# Fitting a helical minibinder to the copper chaperone CopZ

How can a small protein grip a surface that mixes glutamates, glycines and an exposed tryptophan? Carboxylates are costly to strip of water, glycines offer only backbone, and an indole ring presents a broad nonpolar face. This site on CopZ, a copper chaperone from a Bacillota bacterium, posed all three problems. Every structure and outcome described here was predicted, and none was measured.

Target sequence: MFKIGRQKVELKVEGVSCPHCVLNIENAVAVLEGVKNVKVDVKRKSTKVEFDSDLVSLDKIKEIIWEQGFEVR

Starting 72-residue minibinder: SEALAEEAIRLVRRLNPGAVDDAERAIEDIRRASSREAKKRIAFRFHMRHMGAMSDEDAMSVNKIMVPIVNQ

This is the structural model for those sequences.
Amino acid sequence: MFKIGRQKVELKVEGVSCPHCVLNIENAVAVLEGVKNVKVDVKRKSTKVEFDSDLVSLDKIKEIIWEQGFEVR
Amino acid sequence: SEALAEEAIRLVRRLNPGAVDDAERAIEDIRRASSREAKKRIAFRFHMRHMGAMSDEDAMSVNKIMVPIVNQ
């Protein structure tokens, strides 16, 4: 049984260069209401996010990542 | 808008004086850009060009001041 609004995405993220960058992304995204999980993969240059799209938009998640000094492709 | 730009240039002059001219150009390019996505890309590329010349903390501080300039 799906939950309507629950989504999982993998975002390509440019600018990840250090371990502190990983924590900055994960911490900033994880505090958004509706985000259930976030994990940065430095090797793949990606960020996987599970979120409730009724509570937070993908555009908002991308905006938060950009504010931390990164770019979602 | 003028106050935000002046504050940003003061911060860059303090933390990374070699980037001041480039910061002035980046702010002007942001002002002239026709879309929010173009403005965001200009700010991101400025950050990438100069982040290596500062501590991570200083680079984040400079990036933080550029965010409201993009949002105008």
């Amino acid at each position: 049984m799906f939950k309507i609004g629950r989504q999982k995405v993998e975002l390509k993220v440019e600018g990840v260069s250090c371990p502190h960058c990983v924590l900055n992304i994960e911490n900033a995204v994880a505090v958004l209401e509706g985000v259930k999980n976030v994990k940065v993969d430095v090797k793949r240059k990606s960020t996987k996010v599970e979120f409730d799209s009724d509570l937070v938009s993908l555009d908002k998640i991308k905006e938060i990542i950009w504010e931390q000094g990164f770019e979602v492709r | 808008s003028e106050a935000l730009a002046e504050e940003a240039i003061r911060l860059v002059r303090r933390l990374n004086p070699g980037a001041v001219d480039d910061a002035e150009r980046a702010i002007e390019d942001i002002r002239r850009a026709s879309s929010r996505e173009a403005k965001k890309r200009i700010a991101f590329r400025f950050h990438m060009r100069h982040m290596g010349a500062m501590s991570d903390e200083d680079a984040m501080s400079v990036n933080k001041i550029m965010v409201p300039i993009v949002n105008q």

Target residues are labelled as such, and all others belong to the binder. On helix 3, R36 and K40 formed salt bridges with target E63, while K40 also lay against target W66 and made a backbone hydrogen bond with it. F44 covered target E14, G69, F70 and E71, H47 met target G69, and M48 met target G15. On helix 4, N63 hydrogen-bonded to the backbone of target E67, V67 rested on target W66 and E67, and V70 touched the same tryptophan.

Each variant was built from the best design so far, called the parent sequence.

## The rim near the target's cysteine loop

A43S/M51N was computed to be negative for binding relative to the parent sequence. A43 had grazed target W66, and M51 target S17. Both became more polar, and the variant could not be placed reliably on the target. Such faint original contacts did not explain the loss.

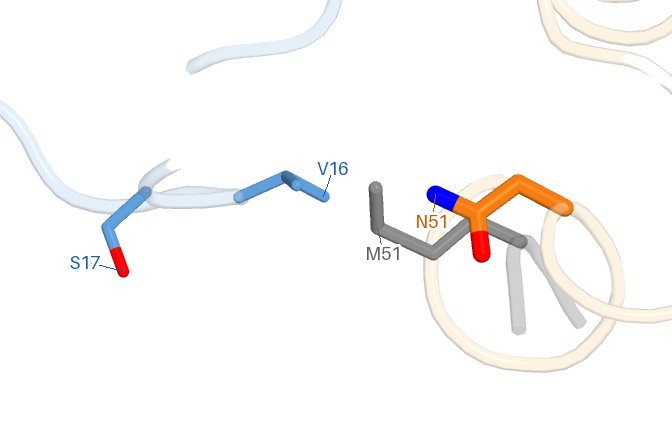
M51N beside target V16 and S17, with the old side chain gray, the new one orange and target residues blue. In every panel, a dashed line is a polar contact in that particular model; only those that persist from model to model count as bonds in the text.

The R41K/D56N variant was predicted to bind more weakly than the parent sequence. R41 had lightly touched target E71, and D56 target C18 and H20. Lysine kept one charge while asparagine removed the other, but no dependable pose emerged to show what either did.

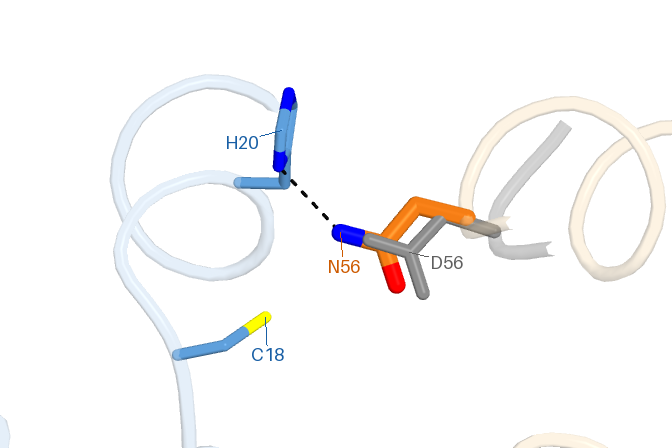
D56N beside target C18 and H20.

## Along the target's acidic helix and flanking loops

For R36E/N71P, predicted affinity was severely compromised, and the binding mode was unresolved. Glutamate replaced a salt-bridge partner of target E63 with a like charge, inviting repulsion. N71 had no lasting contact, but proline could have disturbed the end of helix 4.

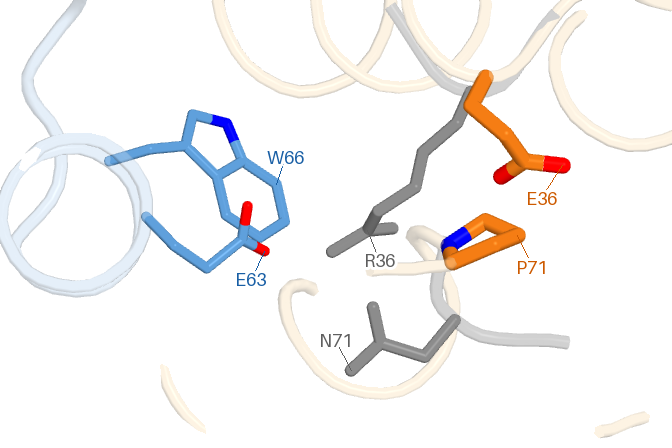
R36E/N71P overlaid on the parent pose, near target E63 and W66.

Against the parent sequence, R41K/M48F was computed as strongly negative for binding. M48 had lain against target G15, where a rigid ring may fit less easily than flexible methionine. Without a credible pose, and with R41K also present, that remained an inference.

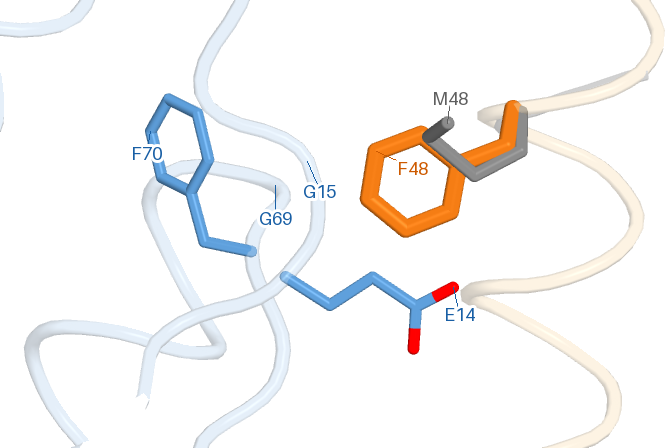
M48F overlaid on the parent pose, near target E14, G15, G69 and F70.

The R36Y/N63K variant was expected to bind far more weakly. It replaced both the arginine paired with target E63 and the asparagine bonded to the backbone of target E67. The new side chains could not be located with confidence, so the cause stayed open.

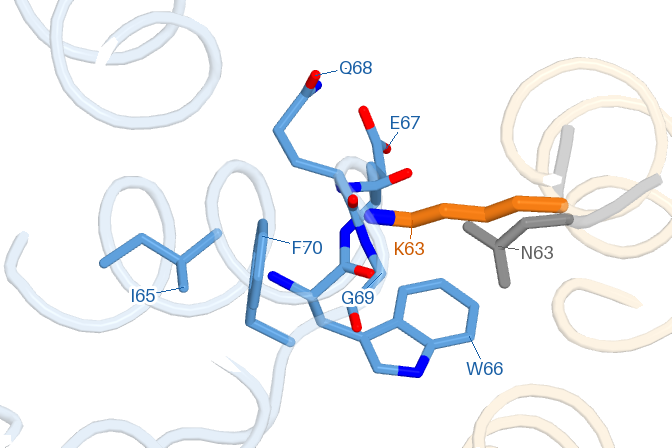
N63K overlaid on the parent pose, near target W66, E67, Q68 and G69.

Modelled affinity for R41K/A43M was badly compromised, with no settled pose. Methionine may have crowded target W66, which the small A43 had only brushed. However, R41K had now appeared in three weaker variants, so losing arginine near target E71 could also have mattered.

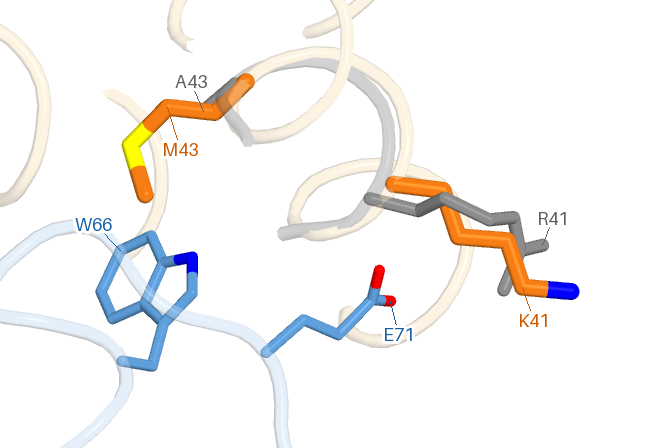
R41K/A43M overlaid on the parent pose, near target W66 and E71.

R36Y/M51R came out strongly negative for computed binding. It removed a positive charge beside target E63 and added one where methionine had skimmed target S17. Net charge was preserved, yet no trustworthy complex was found, and neither substitution could be blamed individually.

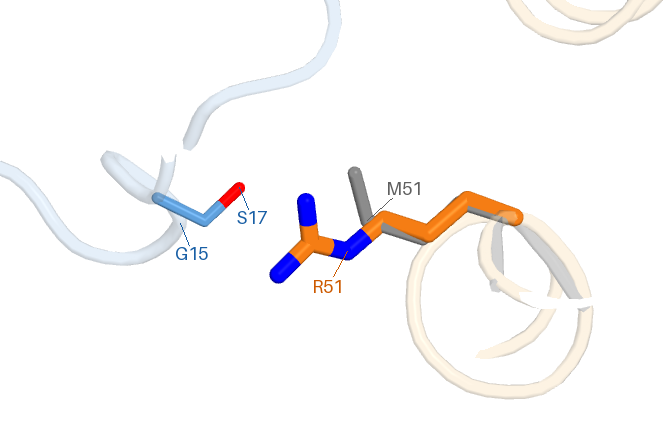
M51R overlaid on the parent pose, near target G15 and S17.

The A43V/V70I variant was predicted to bind much more weakly than the parent sequence. Both substitutions enlarged side chains bordering target W66. Its placement was uncertain, but one plausible reading was that the space around the indole left little room for added bulk.

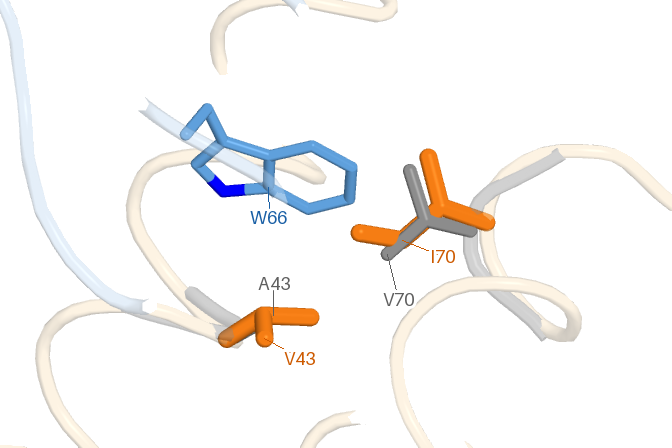
A43V/V70I overlaid on the parent pose, near target W66.

For M51R/N63H, predicted affinity was greatly improved. Where M51 had only grazed target S17, R51 hydrogen-bonded to the backbone of target G15. H63 exchanged asparagine's bond to the backbone of target E67 for one to that of target W66, and also nestled against target W66 and G69. Arginine's reach and histidine's flat, polar ring both seemed suited to exposed backbone, although their contributions were not separated. This variant became the parent sequence.

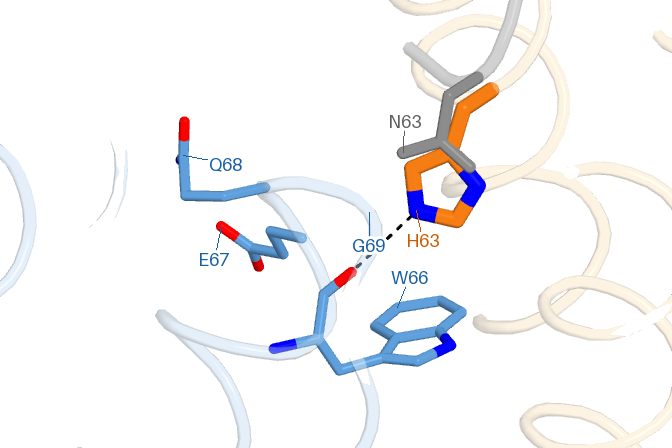
N63H beside target W66, E67, Q68 and G69.

## The edge at target E67 and Q68

Compared with the new parent sequence, R14E/K64G was computed to be strongly negative for binding and gave no reliable pose. R14, on helix 1, had no persistent target contact, and K64 only brushed target E67 and Q68. The damage may therefore have been internal, since glycine destabilizes helices and a charge reversal can upset a fold.

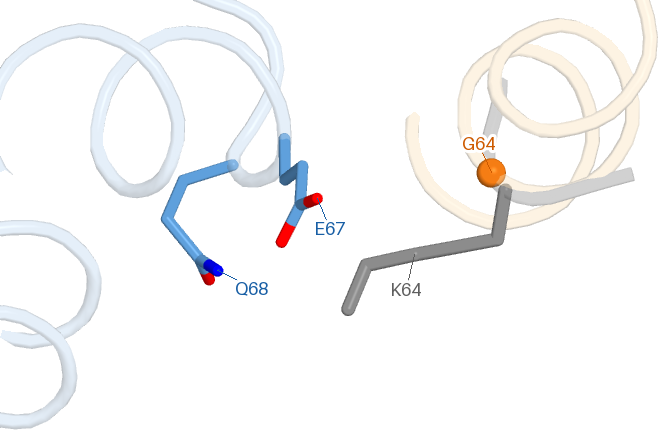
K64G beside target E67 and Q68.

The E2S/K64Q variant was predicted to bind more tightly. Position 2 made no sustained contact before or after, whereas Q64 turned a glancing touch into a hydrogen bond with the backbone of target E67. The helix-compatible amide was a plausible contributor, though it was not tested alone. Both substitutions were carried forward.

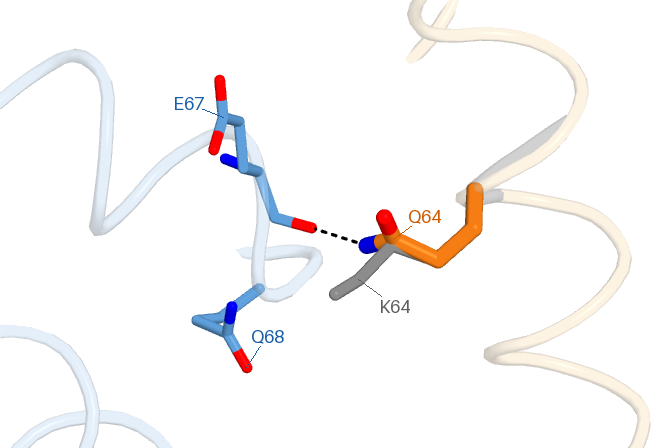
K64Q beside target E67 and Q68.

## The centre over target G15 and G69

Computed affinity for H47F/M48A was severely compromised. F47 still lay on target G69 as histidine had, but A48 lost methionine's contact with target G15, and R51 lost its hydrogen bond there. Shortening one side chain may have unsettled its neighbour, although the phenylalanine could have contributed.

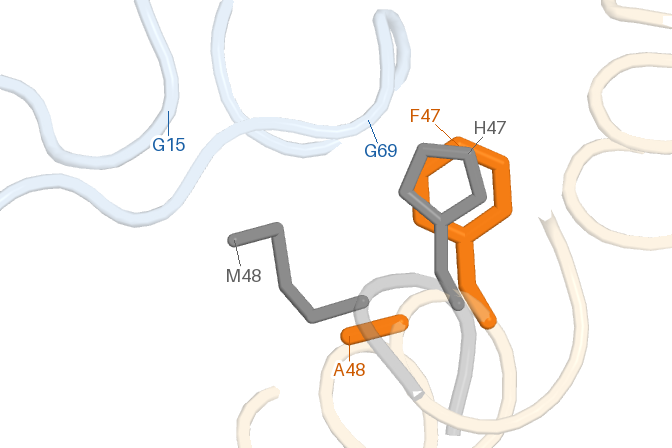
H47F/M48A beside target G15 and G69.

H47Q/V67M was calculated to be strongly negative for binding. A ring on target G69 and a compact branch on target W66 both gave way to flexible chains. These may have matched the surface less well, but the pose was too uncertain to tell.

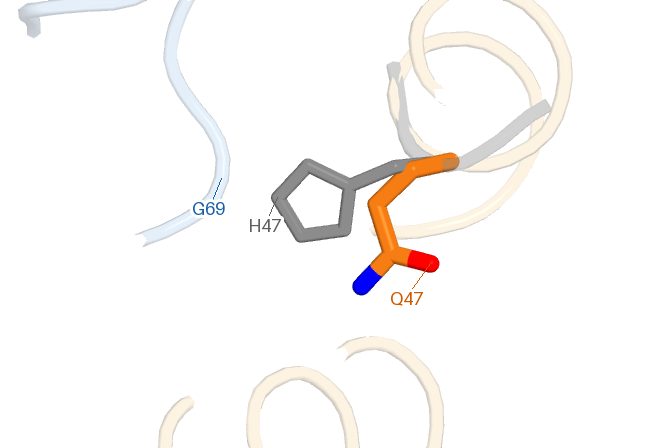
H47Q overlaid on the parent pose, near target G69.

The K40R/F44W variant was expected to bind far more weakly than the parent sequence. R40 still touched target E63 and W66, but its salt bridge moved to target D59. W44 kept phenylalanine's partners, and V67 gained contact with target E67. Meanwhile, H47 lost its packing on target G69, and both M48's packing and R51's hydrogen bond at target G15 disappeared. The larger side chains may have shifted helix 3.

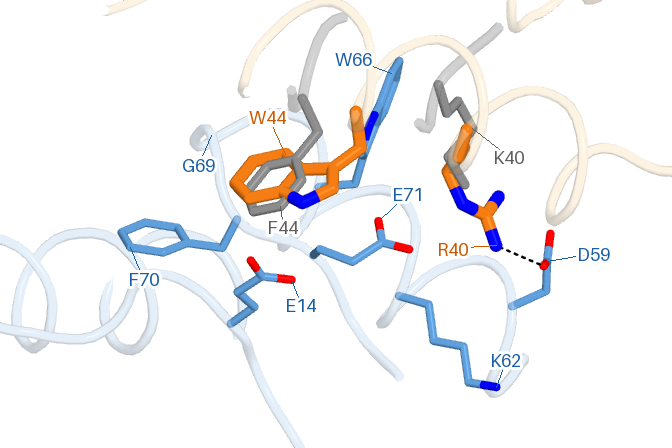
K40R/F44W among target E14, D59, W66, G69, F70 and E71.

## The two ends of the interface and helix 4

For R36I/R51Y, modelled affinity was heavily compromised. I36 made no stable contact, and both salt bridges to target E63 vanished, including that from K40. Y51 traded the hydrogen bond at target G15 for packing on target V16. M48 also reached target V16 and F44 reached target G15, but the added packing apparently could not repay the polar losses.

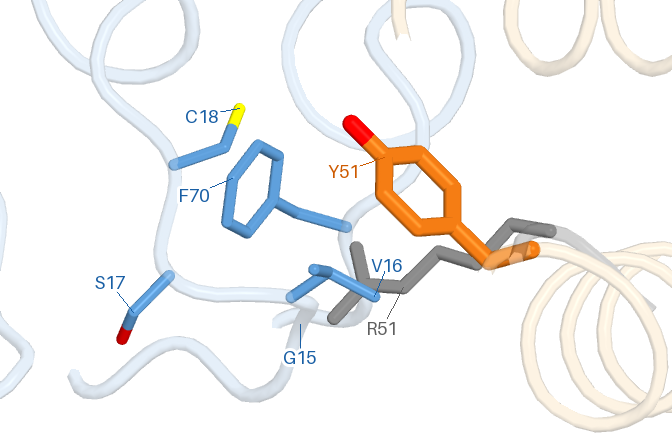
R51Y beside target G15, V16, S17 and C18.

R51V/D56L was computed as roughly flat for binding, so the parent sequence stayed. V51 gave up the hydrogen bond to target G15 and leaned on target V16. L56 settled against target V16 and C18, where aspartate had merely skimmed target H20. F44 and M48 again gained target G15 and V16, respectively. Here a nonpolar patch seemed to offset the lost bond.

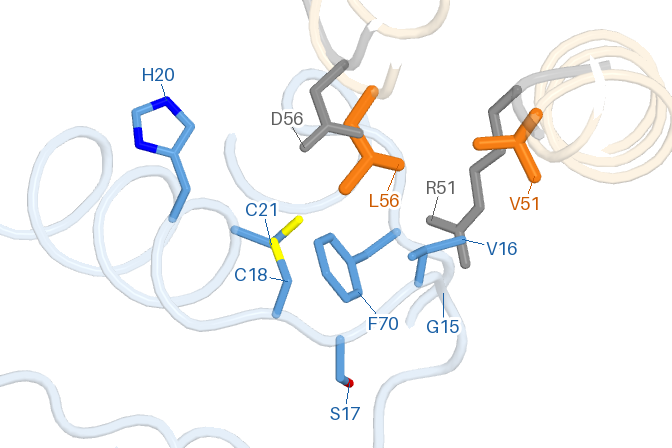
R51V/D56L beside target G15, V16, C18 and H20.

The H63N/P68L variant was predicted to bind much more weakly and had no well-defined pose. Restoring asparagine removed the ring that had rested on target W66 and G69. That fitted a role for histidine, although replacing P68, which had no steady contact, might have reshaped helix 4.

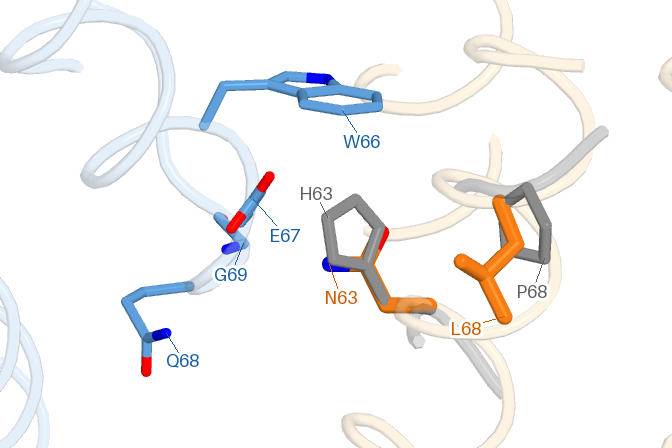
H63N/P68L overlaid on the parent pose, near target W66, E67, Q68 and G69.

Predicted affinity for R36Y/N71K was improved. Y36 replaced the salt bridge to target E63 with a hydrogen bond and packing, while K71, at a previously unengaged position, formed salt bridges with target E63 and E67. R36Y had appeared in two much poorer variants, so lysine may have taken over arginine's electrostatic role, though the parent sequence had also changed. Both substitutions were kept.

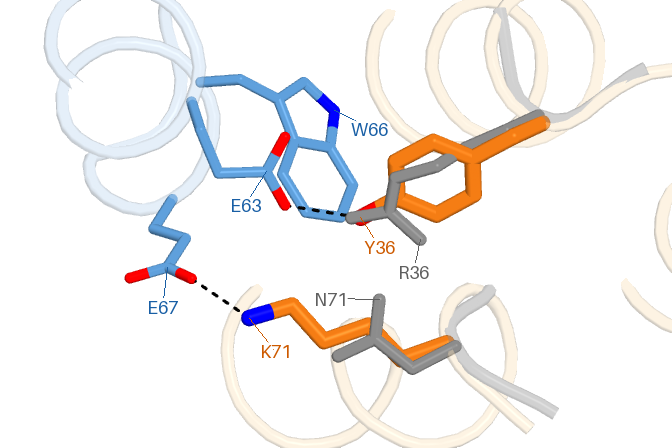
R36Y/N71K beside target E63, W66 and E67.

## The whole interface

The best design carried E2S/R36Y/M51R/N63H/K64Q/N71K and was predicted to bind far better than the start. Its confidently modelled interface also included a salt bridge from R41 to target E71 and packing of M60 against target Q68.

Final sequence: SSALAEEAIRLVRRLNPGAVDDAERAIEDIRRASSYEAKKRIAFRFHMRHRGAMSDEDAMSVHQIMVPIVKQ

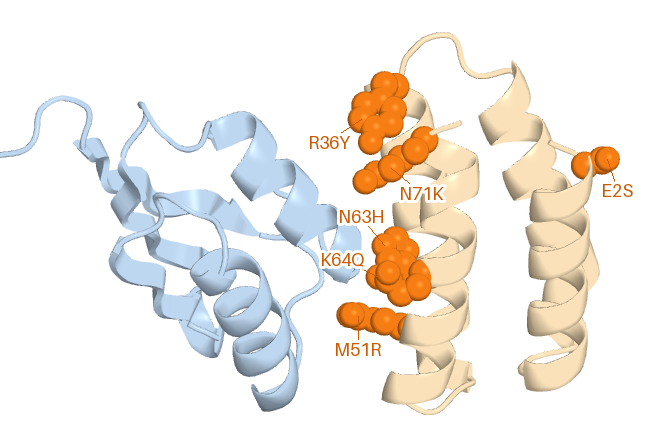
The final complex, with the target pale blue, the binder pale orange and side chains that differ from the start as orange spheres.

The predictions favored a close-fitting centre, with aromatic F44 and H47 and flexible M48 over the target's glycine-containing loops, and compact V67 and V70 on target W66. Around it, they favored positive K40, R41 and K71 facing target glutamates, with Y36 as a neutral hydrogen-bonding partner. R51, H63 and Q64 supplied polar groups for the target's backbone, although a nonpolar pair at 51 and 56 served about as well as arginine and aspartate.

Because substitutions came in pairs, the warnings remained tentative. The predictions disfavored extra bulk at 40, 43, 44 and 70, a ring or a very short side chain at 48, glycine or an added proline in helix 4, and reducing the positive charge near target E63 without restoring it nearby.